# Editing a nanobody against a HIT family Ap4A hydrolase

The target is a diadenosine tetraphosphate (Ap4A) hydrolase of the HIT family, from Burkholderiales. The site centres on a helical face of mixed hydrophobic and charged residues, bordered by loops.

Target sequence: MAATCVLCGADDPAAVTPVCDLGPLRVVRVIDQPDYPAYWRVIWRAHVAEFSDLDAADRLRCMDVVATVERVMLEALAPAKVNLASLGNMVPHLHWHLIARHRLDAHFPQAIWAPRQRESGAGGPFTADWPAIDARIRQALGVDDGQELHLGAGA

Starting nanobody (VHH): QVQLQESGGGLVQAGGSLRLSCAASGRGFSRYIMGWFRQAPGKEREFVAAVSRNGGFTYNADSVKGRFTISRDNAKNTVSLQMNSLKPEDTAVYYCAALPITGSSTTSNDYWGQGTQVTVSS

The two are predicted to dock like this:
């Protein structure tokens, strides 16, 4: 199972850009969804299918990181809502989607995986300095702003 | 990195109240999720309560919901557990824990106190 899991291996740089690696889990920003430029994932490192498979300490870690990323998104983007979802039907490896939504996006009020509500969901209602938001996430998580992934030899 | 010392345990009658405190020394208290766990004789250690790094979110086990309140003071490097409406089933050694969100790629380095005994008599 792990050998065929896309989340167990190296991330595809065409699909996501790394934000930080905390050890037990990582944060990435999704870059291949033009309708949803404000989209992050929190990905558990070990191949674990369900949130309830984690012990209490690891569940708290997940919740803290998810909530931290959500708070930065709320502050930076003032969206109508942030959607949080842990699905996994296609990739049964624990991860969360965090997606900033506004009332005129392509799918509102439906989930982004439901039928499109508007013919042109383009026009990106969120425009932002995305690397700057990523840096705010790193700071809120207590990770150095100094290109940890770029310098990422060590630890 | 962080050292934890619990205090405030003791003997209390059922229905009573007790307040546990945990003092942290060392670096980076505000970077840890802080929690309380307990272990009764013959049982596995179980989660009791936790508080987020900035204090904005708390989580309680179902068995103590409504009776126990966790709080933290990042200026004093302390976390507290207010325990009300105590029951004999709450009798256990209570451990303070500092839970980092970072670690090695496959493990995390939790820090634990030595524990404080709480005994609830009928």
């Amino acid at each position: 199972m792990a050998a065929t899991c896309v989340l167990c291996g190296a991330d595809d740089p065409a699909a996501v850009t790394p934000v930080c690696d905390l050890g037990p889990l990582r944060v990435v920003r999704v870059i291949d969804q033009p309708d949803y430029p404000a989209y992050w994932r929190v990905i558990w490192r070990a191949h674990v299918a369900e949130f309830s498979d984690l012990d209490a300490a690891d569940r708290l870690r997940c919740m803290d990181v998810v909530a931290t990323v959500e708070r930065v998104m709320l502050e930076a983007l003032a969206p109508a809502k942030v959607n949080l979802a842990s699905l996994g039907n296609m990739v049964p490896h624990l991860h969360w989607h965090l997606i900033a939504r506004h009332r005129l996006d392509a799918h509102f009020p439906q989930a982004i995986w439901a039928p499109r509500q508007r013919e042109s969901g383009a026009g990106g209602p969120f425009t932002a300095d995305w690397p700057a938001i990523d840096a705010r996430i790193r700071q809120a998580l207590g990770v150095d702003d100094g290109q940890e992934l770029h310098l990422g030899a060590g630890a | 990195q962080v050292q934890l010392q619990e205090s405030g345990g003791g003997l209390v009658q059922a229905g009573g109240s007790l307040r546990l405190s945990c003092a942290a020394s060392g670096r980076g208290f505000s970077r840890y999720i802080m929690g309380w766990f307990r272990q009764a004789p013959g049982k596995e250690r179980e989660f009791v309560a936790a508080v987020s790094r900035n204090g904005g979110f708390t989580y309680n086990a179902d068995s103590v919901k409504g009776r126990f309140t966790i709080s933290r003071d990042n200026a004093k490097n302390t976390v507290s557990l207010q325990m009300n409406s105590l029951k004999p089933e709450d009798t256990a050694v209570y451990y303070c824990a500092a839970l980092p969100i970072t670690g090695s790629s496959t493990t995390s380095n939790d820090y634990w106190g030595q524990g404080t005994q709480v005994t609830v008599s009928s």

Numbering is sequential along each chain, with no antibody scheme. All structures and binding effects here are computed predictions, not laboratory measurements. Each round is compared with the baseline, the best design up to that point.

## Round 1: R53Y + S105Y

Following R53Y + S105Y, the complex is predicted to be far less stable. In the baseline, CDR2's Arg53 forms a salt bridge with target Asp64 and hydrogen bonds to Thr68 and the Ala140 backbone, while the backbone of CDR3's Ser105 bonds to target Arg45. The variant has no reliable pose, and this round cannot separate the two edits.

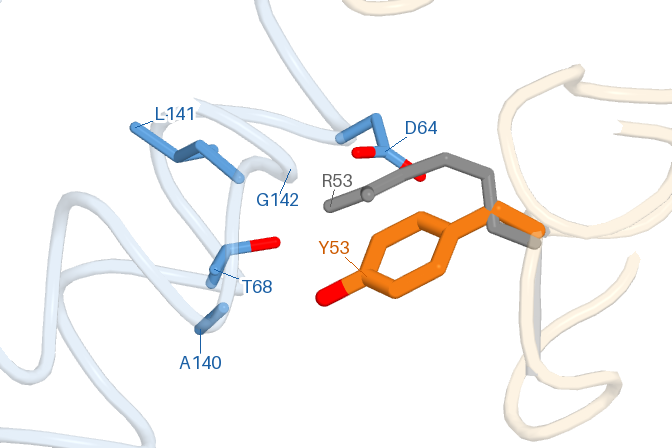
R53Y laid onto the baseline pose near target Asp64, Thr68 and Ala140, with the old side chain gray, the new orange and target residues blue. The close-ups each come from a single predicted structure, whose polar contacts are dashed; the description keeps to bonds found in a majority of the models.

## Round 2: R31T

Engineered into the baseline, R31T is predicted to leave binding about the same. Neither arginine nor threonine at this CDR1 position touches the target consistently, so there is probably little to lose. We keep Arg31.

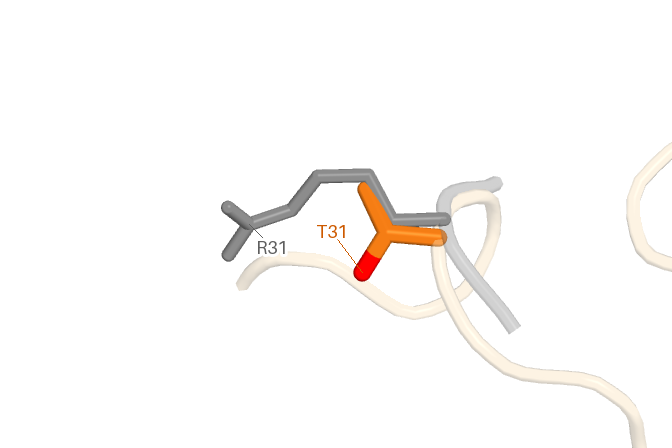
R31T, with no target residue close enough to draw.

## Round 3: P100S

Once P100S is made, the modelled interaction is roughly preserved. This CDR3 residue bonds to target Arg61 through its backbone, which serine does too. The pose shifts, though. The binder's Gly103 trades its backbone bond with target Leu22 for one with Arg61, binder Tyr59 reaches target Met63, and binder Ser105 bonds to target Asp55. With no net gain, the baseline stands.

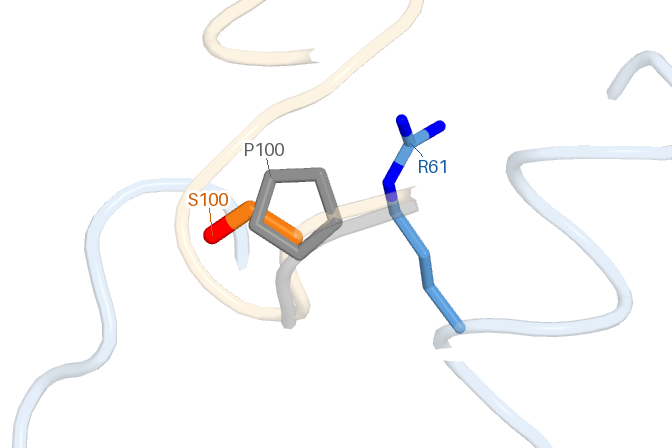
P100S beside target Arg61.

## Round 4: R53A

Upon R53A, the complex is expected to form less readily. Alanine only grazes target Asp64, giving up arginine's salt bridge and both hydrogen bonds. The binder's Ile33 and Phe47 also lose their packing on target Leu60 and Ala56, respectively. New contacts, from binder Phe57 to target Ala67 and Arg71 and from binder Tyr59 to target Asp64, apparently do not compensate.

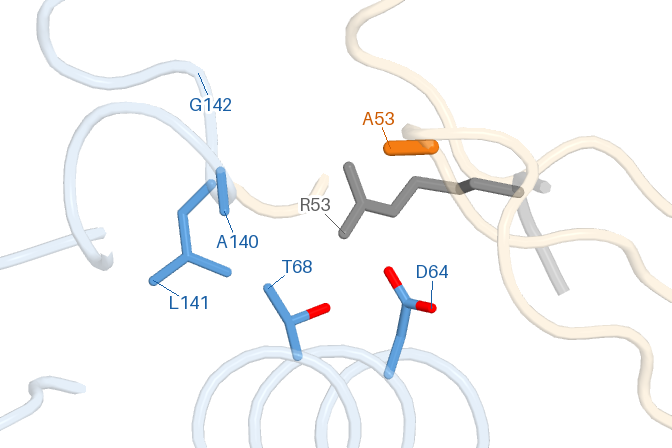
R53A among target Asp64, Thr68 and Ala140.

## Round 5: T102W

Following T102W, the predicted complex is less stable. CDR3's Thr102 rests against target Leu22, but with tryptophan there is no dependable pose to inspect. My guess is that the indole is too bulky here, hydrophobic neighbour notwithstanding.

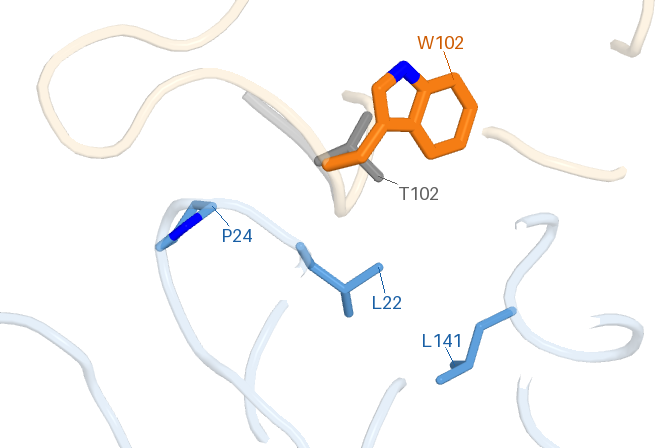
T102W near target Leu22, Pro24 and Leu141.

## Round 6: S105K

S105K tightens predicted binding and becomes the baseline. The binder's residue 105 keeps its backbone hydrogen bond to target Arg45 and now packs against that residue as well. Both side chains are positive, so the benefit plausibly comes from lysine's long aliphatic stem lying along the arginine.

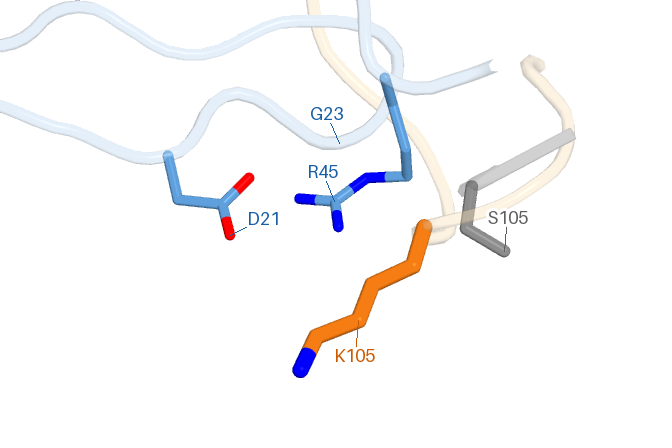
S105K near target Asp21, Gly23 and Arg45.

## Round 7: R53Y

Once R53Y is made on its own, the computed interaction is severely undermined. Again no convincing pose emerges, so this edit alone could account for round 1. Tyrosine lacks the charge to pair with target Asp64, and its single hydroxyl is unlikely to replace a guanidinium that also serves Thr68 and the Ala140 backbone.

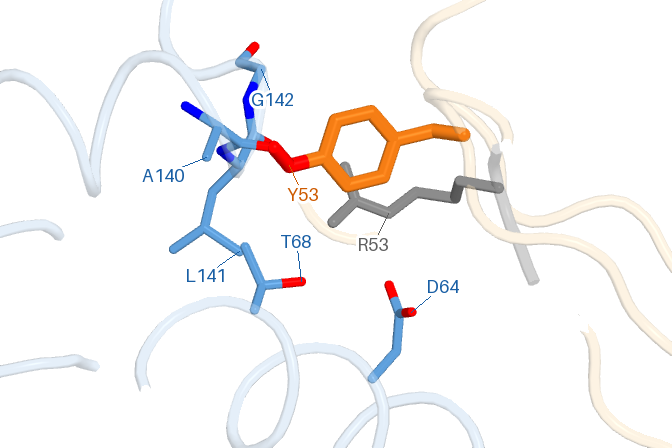
R53Y near target Asp64, Thr68 and Ala140.

## Round 8: P100S + S108A

Upon P100S + S108A, the complex is predicted to form more readily, and both CDR3 edits enter the baseline. Ser100 retains the backbone bond to target Arg61. The binder's Ser108 only brushed target Pro24 and Arg61, whereas Ala108 packs against Arg61, perhaps because a methyl suits arginine's stem better than a hydroxyl does. P100S was neutral on an earlier baseline, but S108A is untested alone, so the credit belongs to the pair.

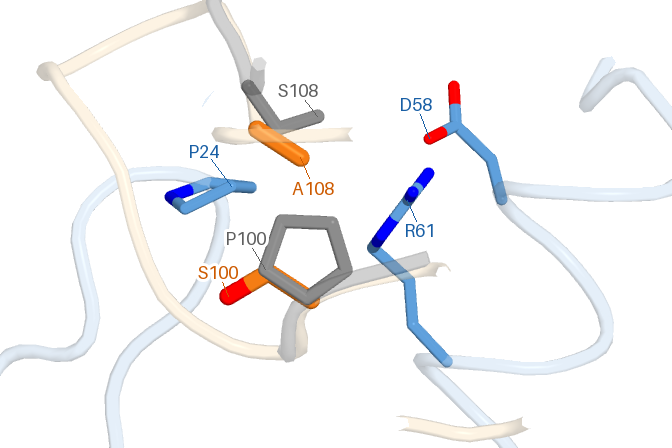
P100S + S108A with target Pro24, Asp58 and Arg61.

## Round 9: I33A

Following I33A, the modelled complex is much less stable. CDR1's Ile33 spans target Leu60, Arg61 and Asp64, while alanine reaches only Leu60. The binder's Phe47 and Ala50 also come off target Leu60, and its Ile101 off target Asp64. Isoleucine's branched bulk seems to seat this whole patch on the helix.

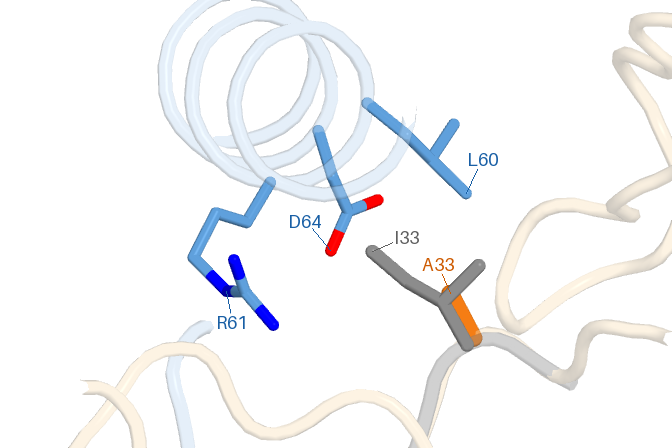
I33A facing target Leu60, Arg61 and Asp64.

## Round 10: K105Y

Engineered into the baseline, K105Y roughly preserves predicted binding. In this baseline's model, Lys105 only skims target Gly23, Pro24 and Arg45, whereas tyrosine packs on Arg45. That contact brings no clear advantage, and Lys105 stays. The positive charge appears dispensable, and the result further implicates R53Y in round 1.

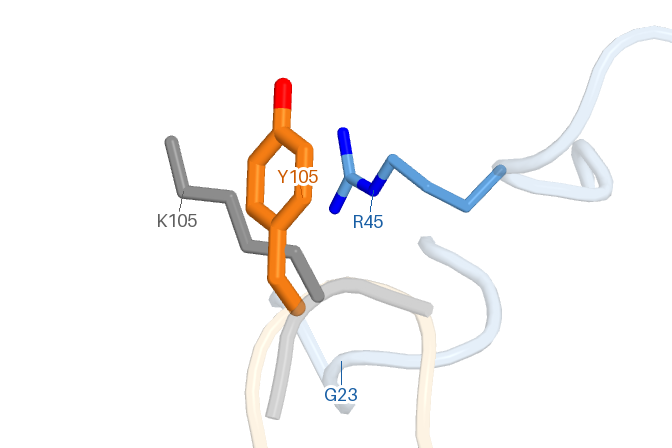
K105Y beside target Gly23 and Arg45.

## Round 11: I101L

Once I101L is made, the predicted interaction is strengthened, and the edit is carried forward. Both isomers at this CDR3 position pack against target Arg61, Asp64, Val65 and Leu141, so the contacts alone do not explain the gain. Leucine branches one carbon farther from the backbone and may simply fit the hollow better.

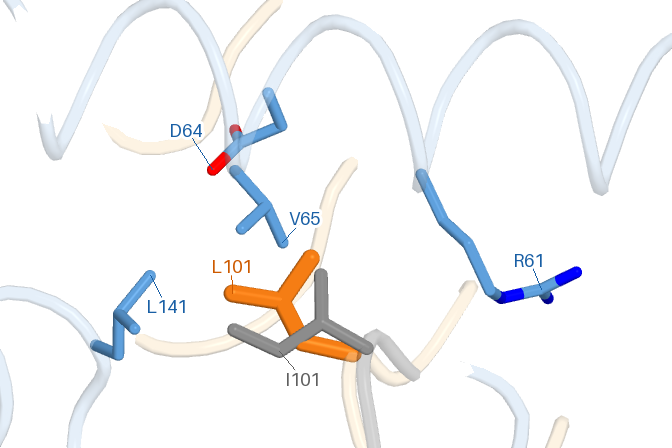
I101L among target Arg61, Asp64, Val65 and Leu141.

## Round 12: R53L

Upon R53L, the complex is expected to form far less readily. Leucine makes only glancing contact with target Asp64 and Leu141, and arginine's polar network is gone. In CDR3, Leu101 comes off target Asp64 and Thr106 off target Arg45. The binder's Lys105 swaps its backbone bond to Arg45 for packing that brings like charges close. Small, aromatic and aliphatic replacements have now all done worse, suggesting that position 53 needs arginine's charge and hydrogen bond donors.

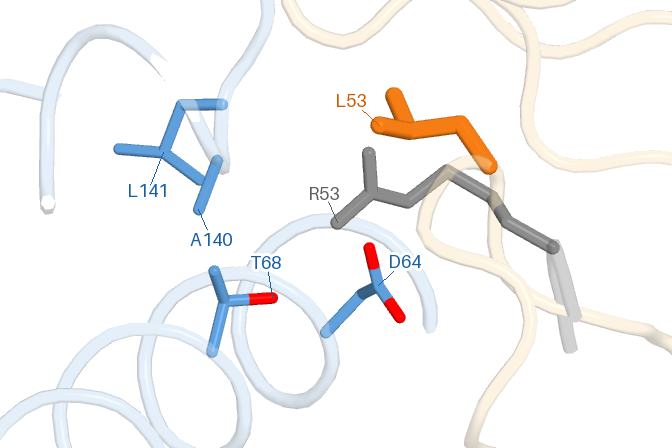
R53L near target Asp64, Thr68, Ala140 and Leu141.

## Round 13: L101N + T106G

Following L101N + T106G, the computed complex is far less stable. Asn101 keeps target Val65 but loses Arg61, Asp64 and Leu141. Farther along CDR3, Thr106 packed on target Arg45, which glycine scarcely reaches, and Lys105 exchanges its backbone bond to Arg45 for packing. A polar amide in a greasy hollow and a looser loop could both hurt, and we cannot apportion the loss.

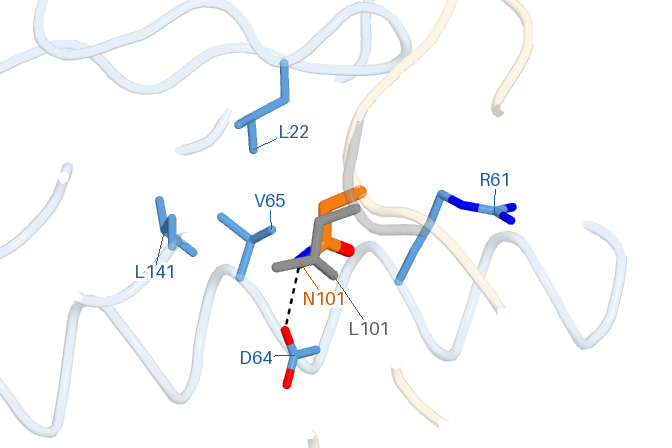
L101N among target Leu22, Arg61, Asp64, Val65 and Leu141.

## Round 14: G103P

G103P greatly loosens predicted binding, leaving no trustworthy pose. CDR3's Gly103 makes a backbone-to-backbone hydrogen bond with target Leu22. Proline has no amide hydrogen and cannot adopt many of glycine's conformations, so it probably disrupts that pairing or the shape of the loop.

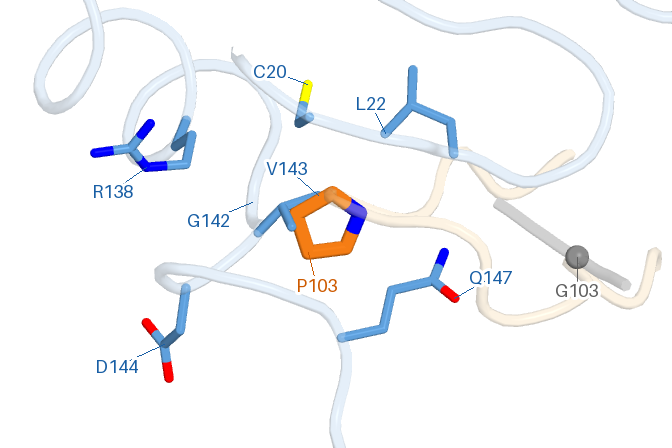
G103P laid onto the baseline pose near target Cys20, Leu22, Gly142 and Val143.

## Round 15: L101F + K105G

Once L101F + K105G is made, the modelled interaction is badly undermined. Phe101 keeps target Arg61, Asp64 and Val65 but trades Leu141 for Leu22, and Gly105 loses the backbone bond to target Arg45. The binder's Thr106 picks up target Ala46, while its Ala50 and Arg53 stop packing on target Leu60 and Asp64, respectively. The ring may push the binder off the helix, or glycine may slacken the loop; neither edit is isolated.

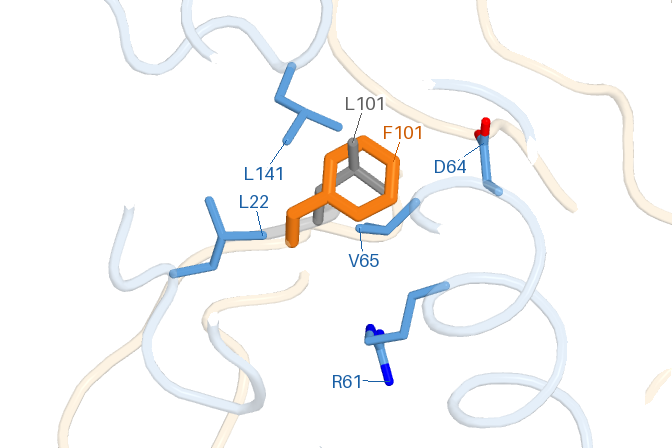
L101F among target Leu22, Arg61, Asp64, Val65 and Leu141.

## Round 16: K105H

Upon K105H, the complex is predicted to form about as readily, so Lys105 stays. Histidine gives up the backbone bond to target Arg45 and sits only loosely by Gly23, Pro24 and Arg45. The binder's Thr106 gains contact with target Ala46, which may offset the loss.

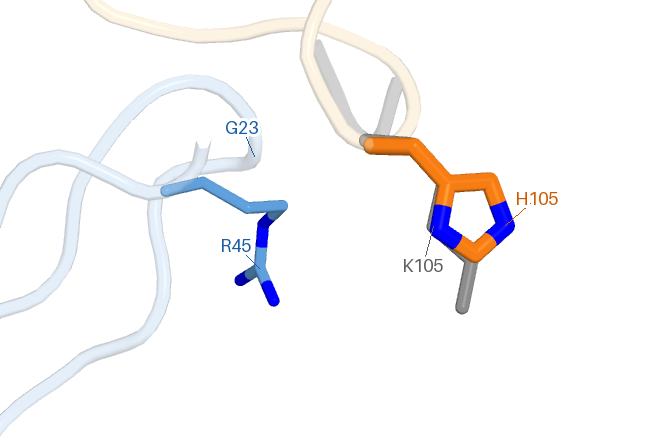
K105H beside target Gly23 and Arg45.

## The resulting design

The best design is the round 11 baseline, carrying P100S + I101L + S105K + S108A. It has a confidently modelled interface and is predicted to bind far better than the start.

Final sequence: QVQLQESGGGLVQAGGSLRLSCAASGRGFSRYIMGWFRQAPGKEREFVAAVSRNGGFTYNADSVKGRFTISRDNAKNTVSLQMNSLKPEDTAVYYCAALSLTGSKTTANDYWGQGTQVTVSS

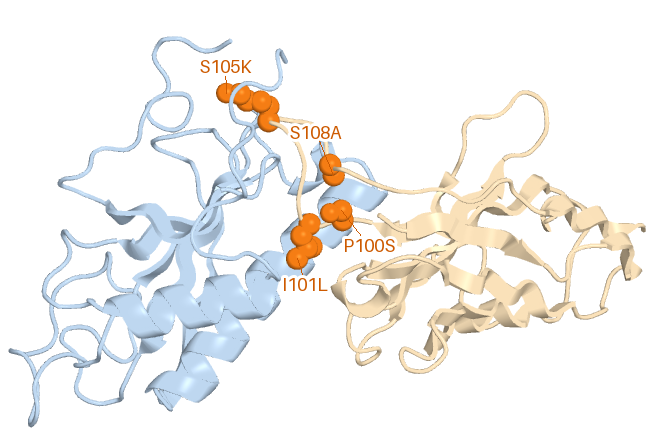
The whole final complex, with the target pale blue, the binder pale orange and side chains that differ from the start as orange spheres.

## What this target wants

The predictions favor a binder that covers the helical face with well-fitted hydrophobic side chains and anchors its edges with polar contacts. The binder's Arg53 supplies the charge and donors for target Asp64, Thr68 and the Ala140 backbone. Binder position 33 needs bulk like isoleucine's, joining Phe47, Ala50 and Tyr59 around target Leu60. At binder position 101, leucine does best against target Val65 and Leu141.

Target Arg61 is held by the binder's Ser100 backbone, Ala108 packing and an Asp110 salt bridge. The binder's Thr102 and Gly103 suit the loop at target Leu22, probably because they are compact. Beside target Arg45, binder position 105 is permissive: lysine improves on serine, and tyrosine or histidine does about as well.

The predictions argue against replacing the binder's Arg53, shrinking Ile33, or putting tryptophan at 102 or proline at 103. Asparagine or phenylalanine at 101 and glycine at 105 or 106 also look risky, though these were tested only in pairs.